Nanobody substitutions at the surface of an RNA-binding S4 domain protein

The target is an RNA-binding S4 domain-containing protein from Acidaminococcus fermentans: MSIGAAPVSASFAALNDIPPREERVKEIKTTVPSLRLDVVAAAGYGVSRTRMSDEIAADKIKVNWQGAKNSSQPIKAGDIISMRGRGRVEVCEIIGQTKKGRISILLKRFI

The starting nanobody, numbered sequentially along its chain, is: EVQLVESGGGLVQAGGSLRLSCAASGSYSTYFLSRWYRQAPGKQRELVASIYSNGRIEYVDSVKGRFTISRDNAENTLYLQMNSLKPEDTAVYYCWDVDKRRSGREYWGQGTQVTVSS

Predicted starting complex, target first:
């Protein structure tokens, strides 16, 4: 987060009293060849790795509310990925490796 | 509504300690990720420490071993224990939190001044 006028958002505190709607969440249990941002995000959003690399290059992807560094940025359990206009993907768990060396992961896609 | 209010700042001599608190108020308590940031005079705001909902913790190198971030979810309060304070730790400290619900709305505290005299 670059320098902003924190805490200027405090003027909107009254608007936060409205209870939020129940979340729509899709669980995704899958395997990926590596824990690169482009790979994990592509799995979470259901798009090709090449498409995801393009979105990263276009600055449409954040990890943990920070702009993505590059397509190969390592992803860890607990990371939250967001794509402009497409919602969030939470990396819930890095489950383990398969015999073939792929990595089993659990993701939640917030719709 | 959710409001974040920091406390615990003040003037302390180098080598001393302070404990910052950030109380969240409102109709609910949730988070994906909580952070402390700081902004020194004439500098950009910088990340100090993060605590994730799964318990993962990260620090900027300059505070590792001296600062400890923690969260009491029952009291909806974020803490920063600051030990072995140095004059270069002088800054306004801000807490930052995000709602775990699908909005992902960011909330900032108003800041609390920490001044470390040599």

All structures and binding effects described here come from computation rather than experiment.

Trial 1 makes R56G/W96F in the starting design, our first reference. In the binder's CDR2, R56 lies against target K76, hydrogen-bonds to the A77 backbone and forms a salt bridge with D79; in CDR3, W96 rests on target W65. The variant is a far poorer predicted binder, with no reliable pose. Glycine cannot supply arginine's side-chain contacts and phenylalanine offers a smaller ring, so either substitution could be responsible.

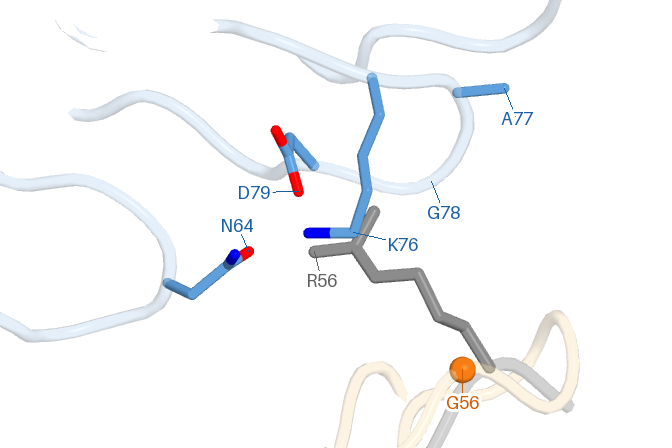
R56G near target K76, A77 and D79, with the old side chain gray, the new one orange and the target blue. The close-ups each come from a single predicted structure, whose polar contacts are dashed; some don't hold up in repeat predictions, and the text doesn't count them.

Trial 2, W96K/R101H, changes two CDR3 residues, which touch target W65 and P20 respectively. The pair is predicted to be severely damaging and leaves the binding position uncertain. Lysine replaces a broad aromatic face with a flexible charged chain, plausibly a poor partner for tryptophan, although histidine may contribute too.

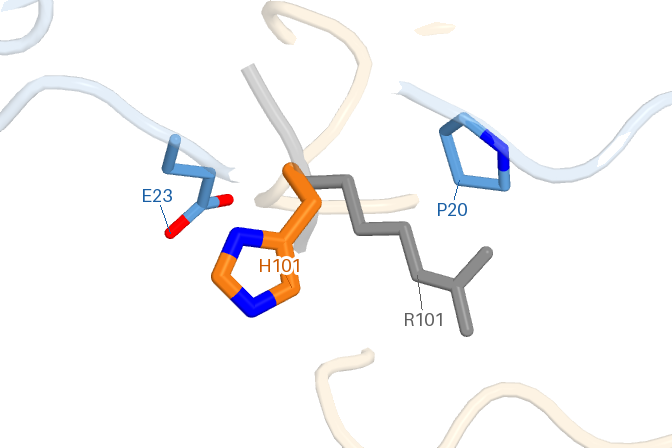
R101H overlaid on the reference pose, near target P20 and E23.

Trial 3, Y52F, removes the hydroxyl from a CDR2 tyrosine that both packs against and hydrogen-bonds to target N64. Predicted affinity is higher, and this design becomes the reference. The pose shifts: F52 contacts target N64 and G78, and binder K100 gains packing against target F110. The hydrogen bond appears dispensable, perhaps because a plain ring sits more comfortably here without a polar group to strip of water.

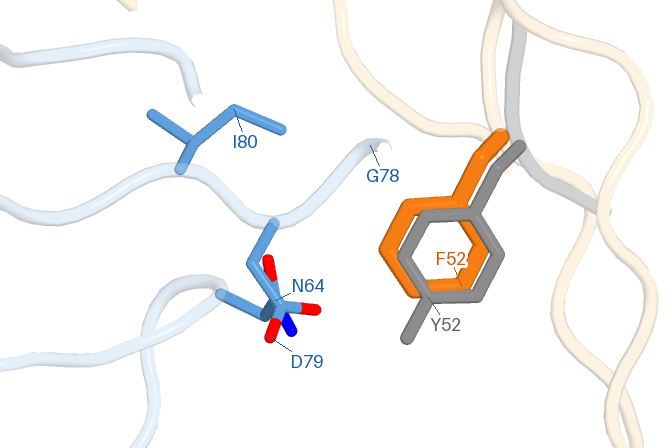
Y52F beside target N64 and G78.

Trial 4 is R56L, replacing the arginine that engages target K76, A77 and D79. It underperforms badly in silico, and no dependable pose emerges. Leucine has hydrocarbon for packing but can neither donate a side-chain hydrogen bond nor pair with aspartate. This single substitution suggests that the arginine's polar tip matters.

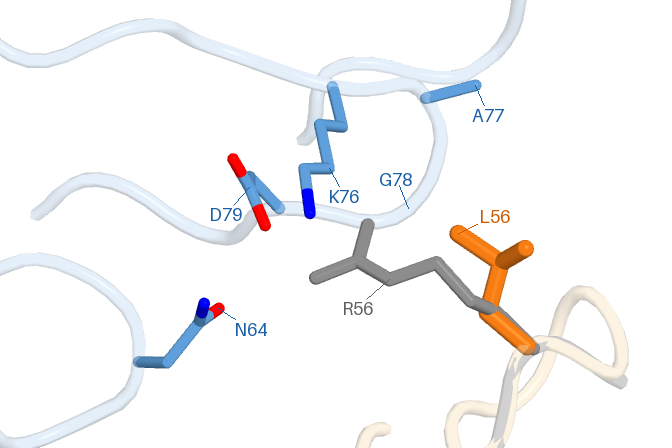
R56L overlaid on the reference pose, near target K76, A77 and D79.

Trial 5 combines F52E/S103G/G104N. Binder F52 packs against target N64 and G78, while in CDR3, S103 and G104 make backbone hydrogen bonds to target R88 and W65. Predicted affinity is much lower, without a settled pose. Glutamate puts charge where a ring sat, and moving a glycine may reshape the loop, but these effects cannot be separated.

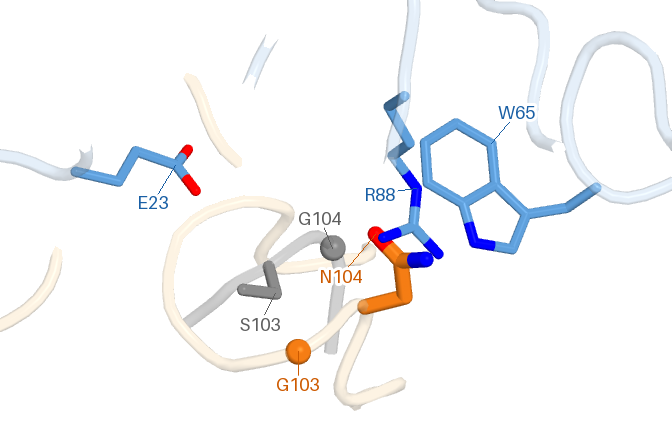
S103G/G104N overlaid on the reference pose, near target E23, W65 and R88.

Trial 6, F52Y/R101V, restores the hydroxyl to the ring beside target N64 and G78 and replaces an arginine that only grazes target P20, E22 and E23. This is a much poorer predicted binder, with no trustworthy pose. Since the starting design docks with tyrosine, suspicion falls on valine, although the faint contacts at 101 do not explain so large a loss.

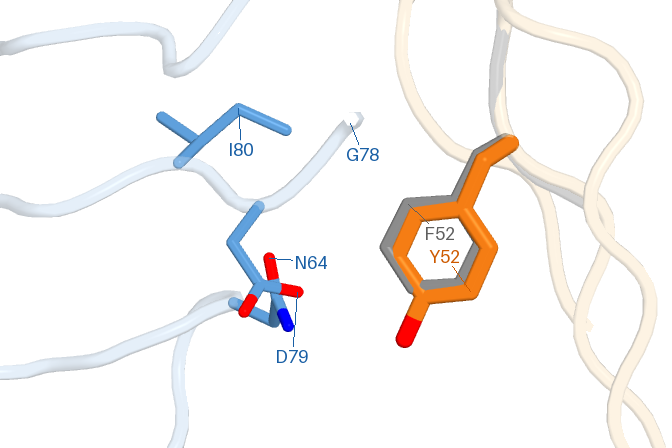
F52Y overlaid on the reference pose, near target N64 and G78.

Trial 7 is R56D/K100V. Binder R56 holds target K76, A77 and D79, while K100 in CDR3 pairs with target E90 and leans on F110. The combination is predicted to be highly damaging. The binder adopts a different pose, with D56 just brushing target K76 and V100 against I80. Both salt bridges disappear, and an aspartate at 56 would probably be repelled by target D79 in the old pose.

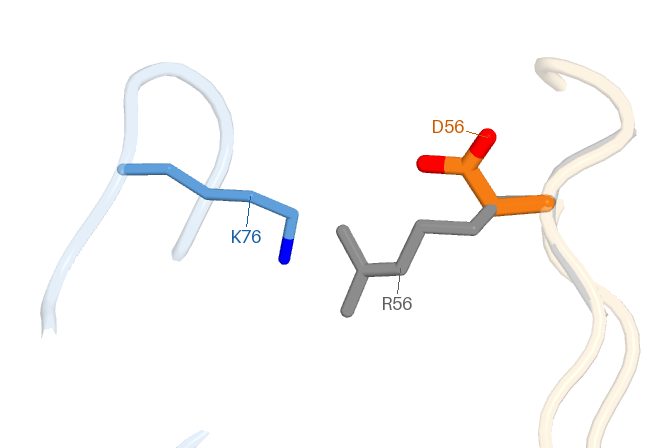
R56D near target K76, with the reference binder overlaid on the new pose.

Trial 8, R35Q/R56K, alters the CDR1 arginine that hydrogen-bonds to the target's N64 backbone and the CDR2 arginine beside target D79. Predicted affinity falls sharply, and the complex cannot be placed reliably. Lysine keeps the charge but lacks arginine's forked array of hydrogen-bond donors, while glutamine has less reach. Either shortcoming could matter.

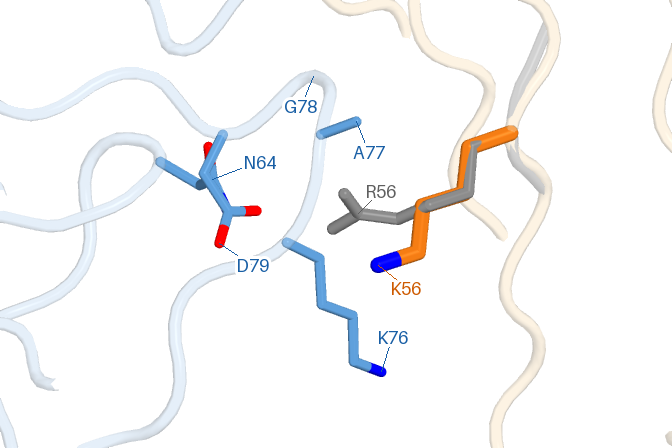
R56K overlaid on the reference pose, near target K76, A77 and D79.

Trial 9, V98G/E106D, shortens two CDR3 residues that both pack against target W65. The design greatly underperforms in silico and has no convincing pose. A likely reading is that the target's tryptophan loses some of its cover; even a charged residue like glutamate can contribute packing through its carbon chain.

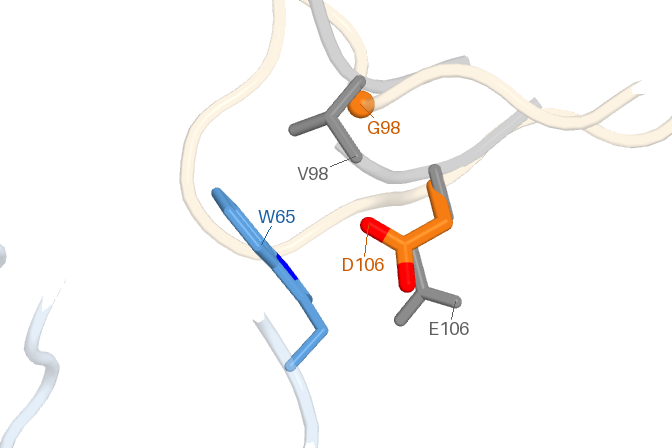
V98G/E106D overlaid on the reference pose, around target W65.

Trial 10 makes S29G/N54D. S29 in CDR1 has no persistent target contact, whereas N54 in CDR2 hydrogen-bonds to the target's A77 backbone. The result is a far poorer predicted binder whose placement is unresolved. Aspartate resembles asparagine in shape but cannot donate the same hydrogen bond, which may explain the loss, though glycine could also loosen CDR1.

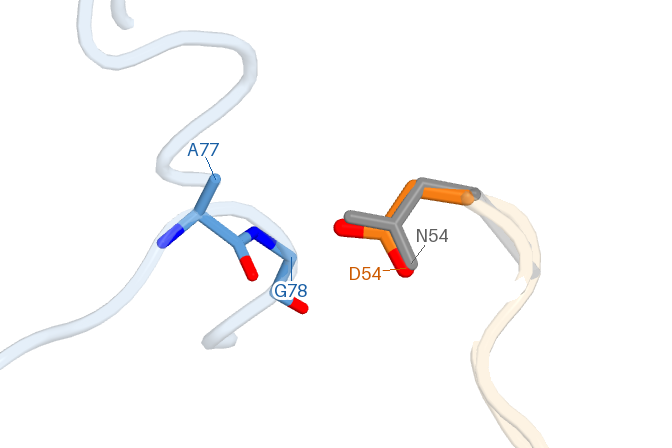
N54D overlaid on the reference pose, near target A77 and G78.

Trial 11, R35Y/V98W, places aromatic rings at binder positions that contact the target's N64 backbone and W65, respectively. These substitutions are predicted to be very damaging, with no credible pose. Tryptophan may be too bulky for the space valine fills, and tyrosine may not reproduce arginine's hydrogen bond.

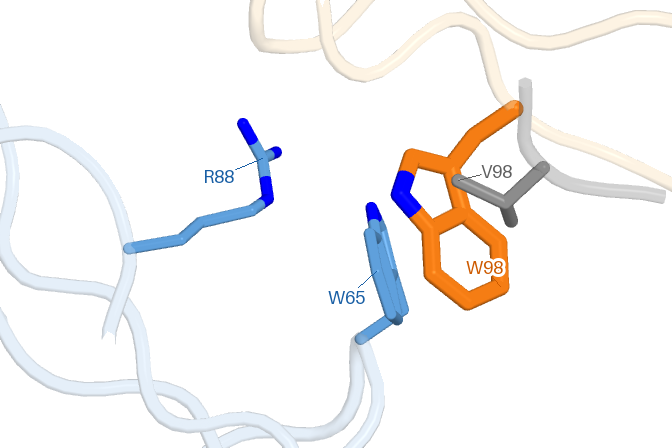
V98W overlaid on the reference pose, near target W65 and R88.

Trial 12 is R56K/S103F, changing the binder's partner for target K76, A77 and D79 and the serine that makes a backbone hydrogen bond to target R88. Predicted affinity is far lower, and the pose is uncertain. Phenylalanine might crowd the loop, but lysine at 56, shared with trial 8, is an equally plausible cause.

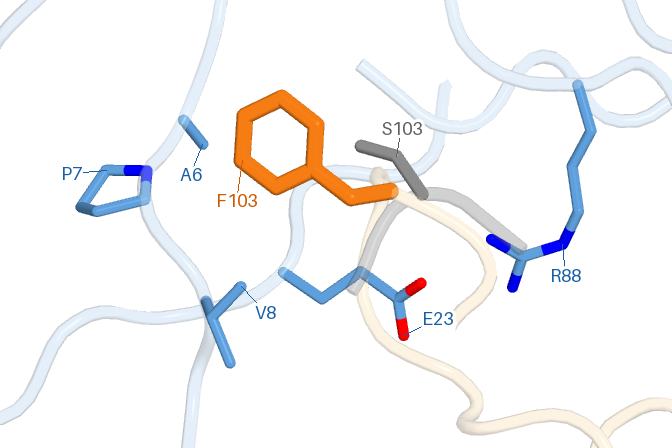
S103F with target A6, P7, V8, E23 and R88.

Trial 13 makes K100R/R101Q. Binder K100 forms a salt bridge with target E90 and packs against F110; R101 lightly touches target P20, E22 and E23. The variant outperforms the reference in silico and takes its place. R100 keeps the E90 salt bridge, despite lying near the target's positively charged K108, and Q101 has no lasting contact. Arginine may pair more effectively with the acid, but the contacts do not clearly explain the gain or assign it to one substitution.

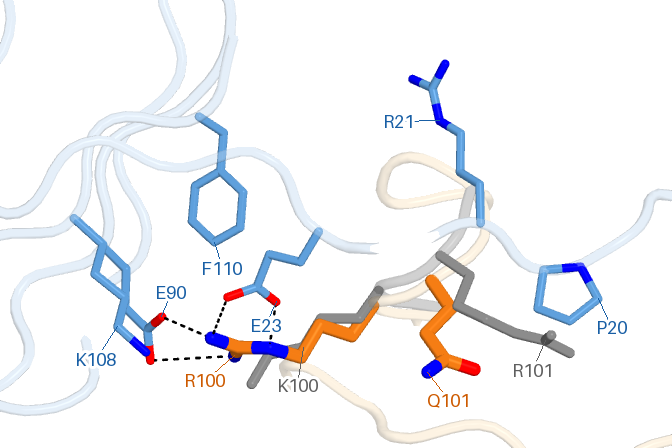
K100R/R101Q near target P20, E23, E90, K108 and F110, with the earlier binder overlaid on the new pose.

Trial 14 is R100T/G104P. Binder R100 pairs with target E90 near K108, and G104 now only skims target W65 and R88. The design is a much poorer predicted binder. In a shifted pose, T100 makes a backbone hydrogen bond to target R88, P104 packs against W65 and R88, and binder L33 reaches W65. These additions apparently cannot offset losing the salt bridge and binder S103's hydrogen bond to R88; proline may also distort the loop.

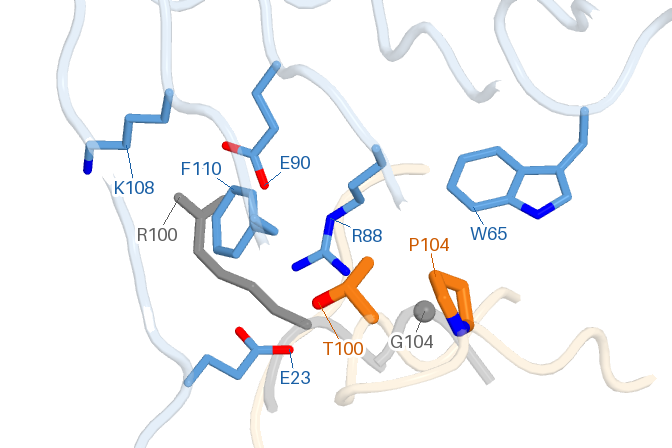
R100T/G104P among target W65, R88, E90 and K108.

Trial 15, S27G/R35E, changes two CDR1 residues. S27 makes no consistent contact, while R35 hydrogen-bonds to the target's N64 backbone and here also touches Q66. Predicted affinity drops steeply, leaving no reliable pose. Glutamate cannot take over as a hydrogen-bond donor, a plausible cause, although the glycine's effect is unknown.

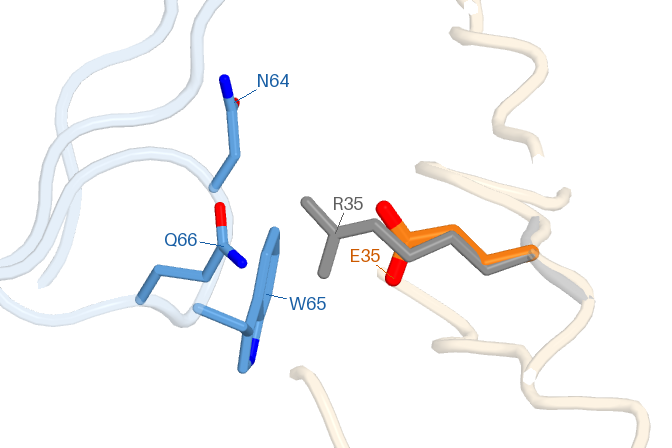
R35E overlaid on the reference pose, near target N64, W65 and Q66.

Trial 16 tests W96F alone, at a binder position that packs against target W65. It is predicted to be strongly damaging. The pose shifts and F96 scarcely reaches W65, although binder L33 gains contact with it. Aromatic character alone seems insufficient, and the full breadth of tryptophan's double ring is probably needed.

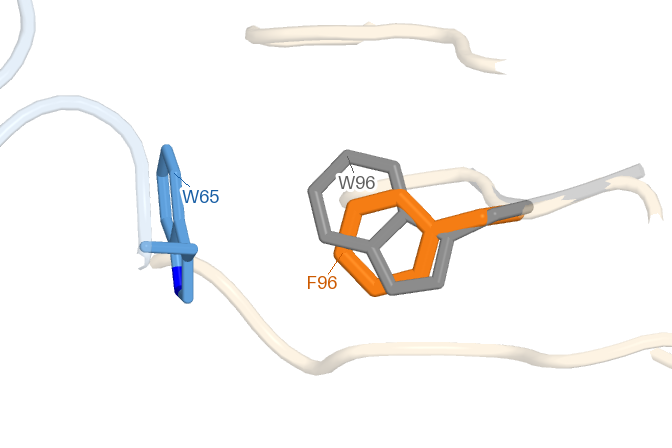
W96F beside target W65.

Trial 17 combines F32W/S53G/Q101R. F32 in CDR1 packs against target W65, I80 and F110, while S53 in CDR2 and Q101 have no stable contacts. The set is predicted to be advantageous and becomes the reference. W32 retains the packing, extends it to target R88 and hydrogen-bonds to E90. G53 stays out of contact, R101 rests on target P20, and binder L33 gains W65. Binder R100 gives up its E90 salt bridge for one with target E23, and packs against E23 and F110. Tryptophan's larger ring and NH donor offer an attractive explanation, but its contribution is not isolated.

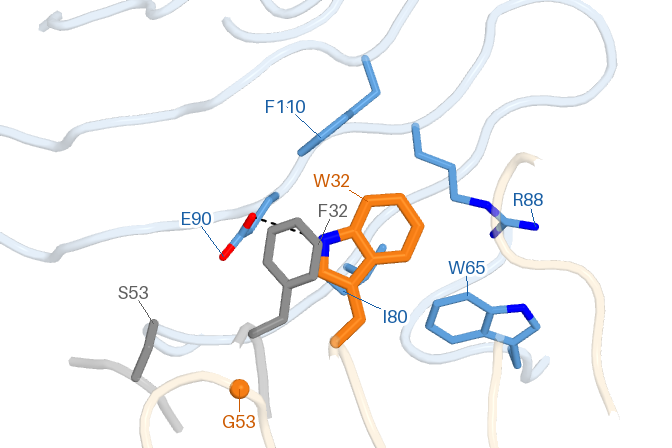
F32W/S53G with target W65, I80, R88, E90 and F110.

The best design overall carries F32W/Y52F/S53G/K100R, with position 101 back to arginine. It is a far better predicted binder than the start, and its interface is modelled with confidence.

Its sequence is: EVQLVESGGGLVQAGGSLRLSCAASGSYSTYWLSRWYRQAPGKQRELVASIFGNGRIEYVDSVKGRFTISRDNAENTLYLQMNSLKPEDTAVYYCWDVDRRRSGREYWGQGTQVTVSS

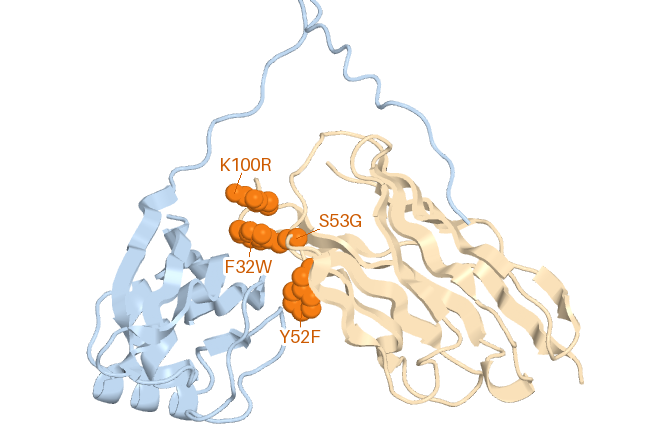
The final complex, with the target pale blue, the binder pale orange and side chains that differ from the start as orange spheres.

The predictions favor a binder that surrounds target W65, using W32, L33, W96, V98 and E106. Tryptophan is preferred over phenylalanine at binder position 96, and the best design uses another at 32 to cover target I80 and F110 while hydrogen-bonding to E90. Beside target N64 and G78, phenylalanine is favored over tyrosine at binder position 52.

Around this packing, the predictions favor precise polar partners. Binder R56 serves target A77 and D79, E58 pairs with target K76, and R35 and N54 hydrogen-bond to the target backbone at N64 and A77. In CDR3, the favored designs keep a positive side chain at 100, near target E90 or E23, and the small S103 and G104, whose backbones meet target R88 and W65. Binder position 101 accepts arginine or glutamine.

The clearest changes to avoid, on these predictions, are leucine at 56 and phenylalanine at 96. Replacing R35, introducing acids at 52, 54 or 56, resizing V98 and altering S103 or G104 also look unfavorable, though that evidence comes only from combined substitutions.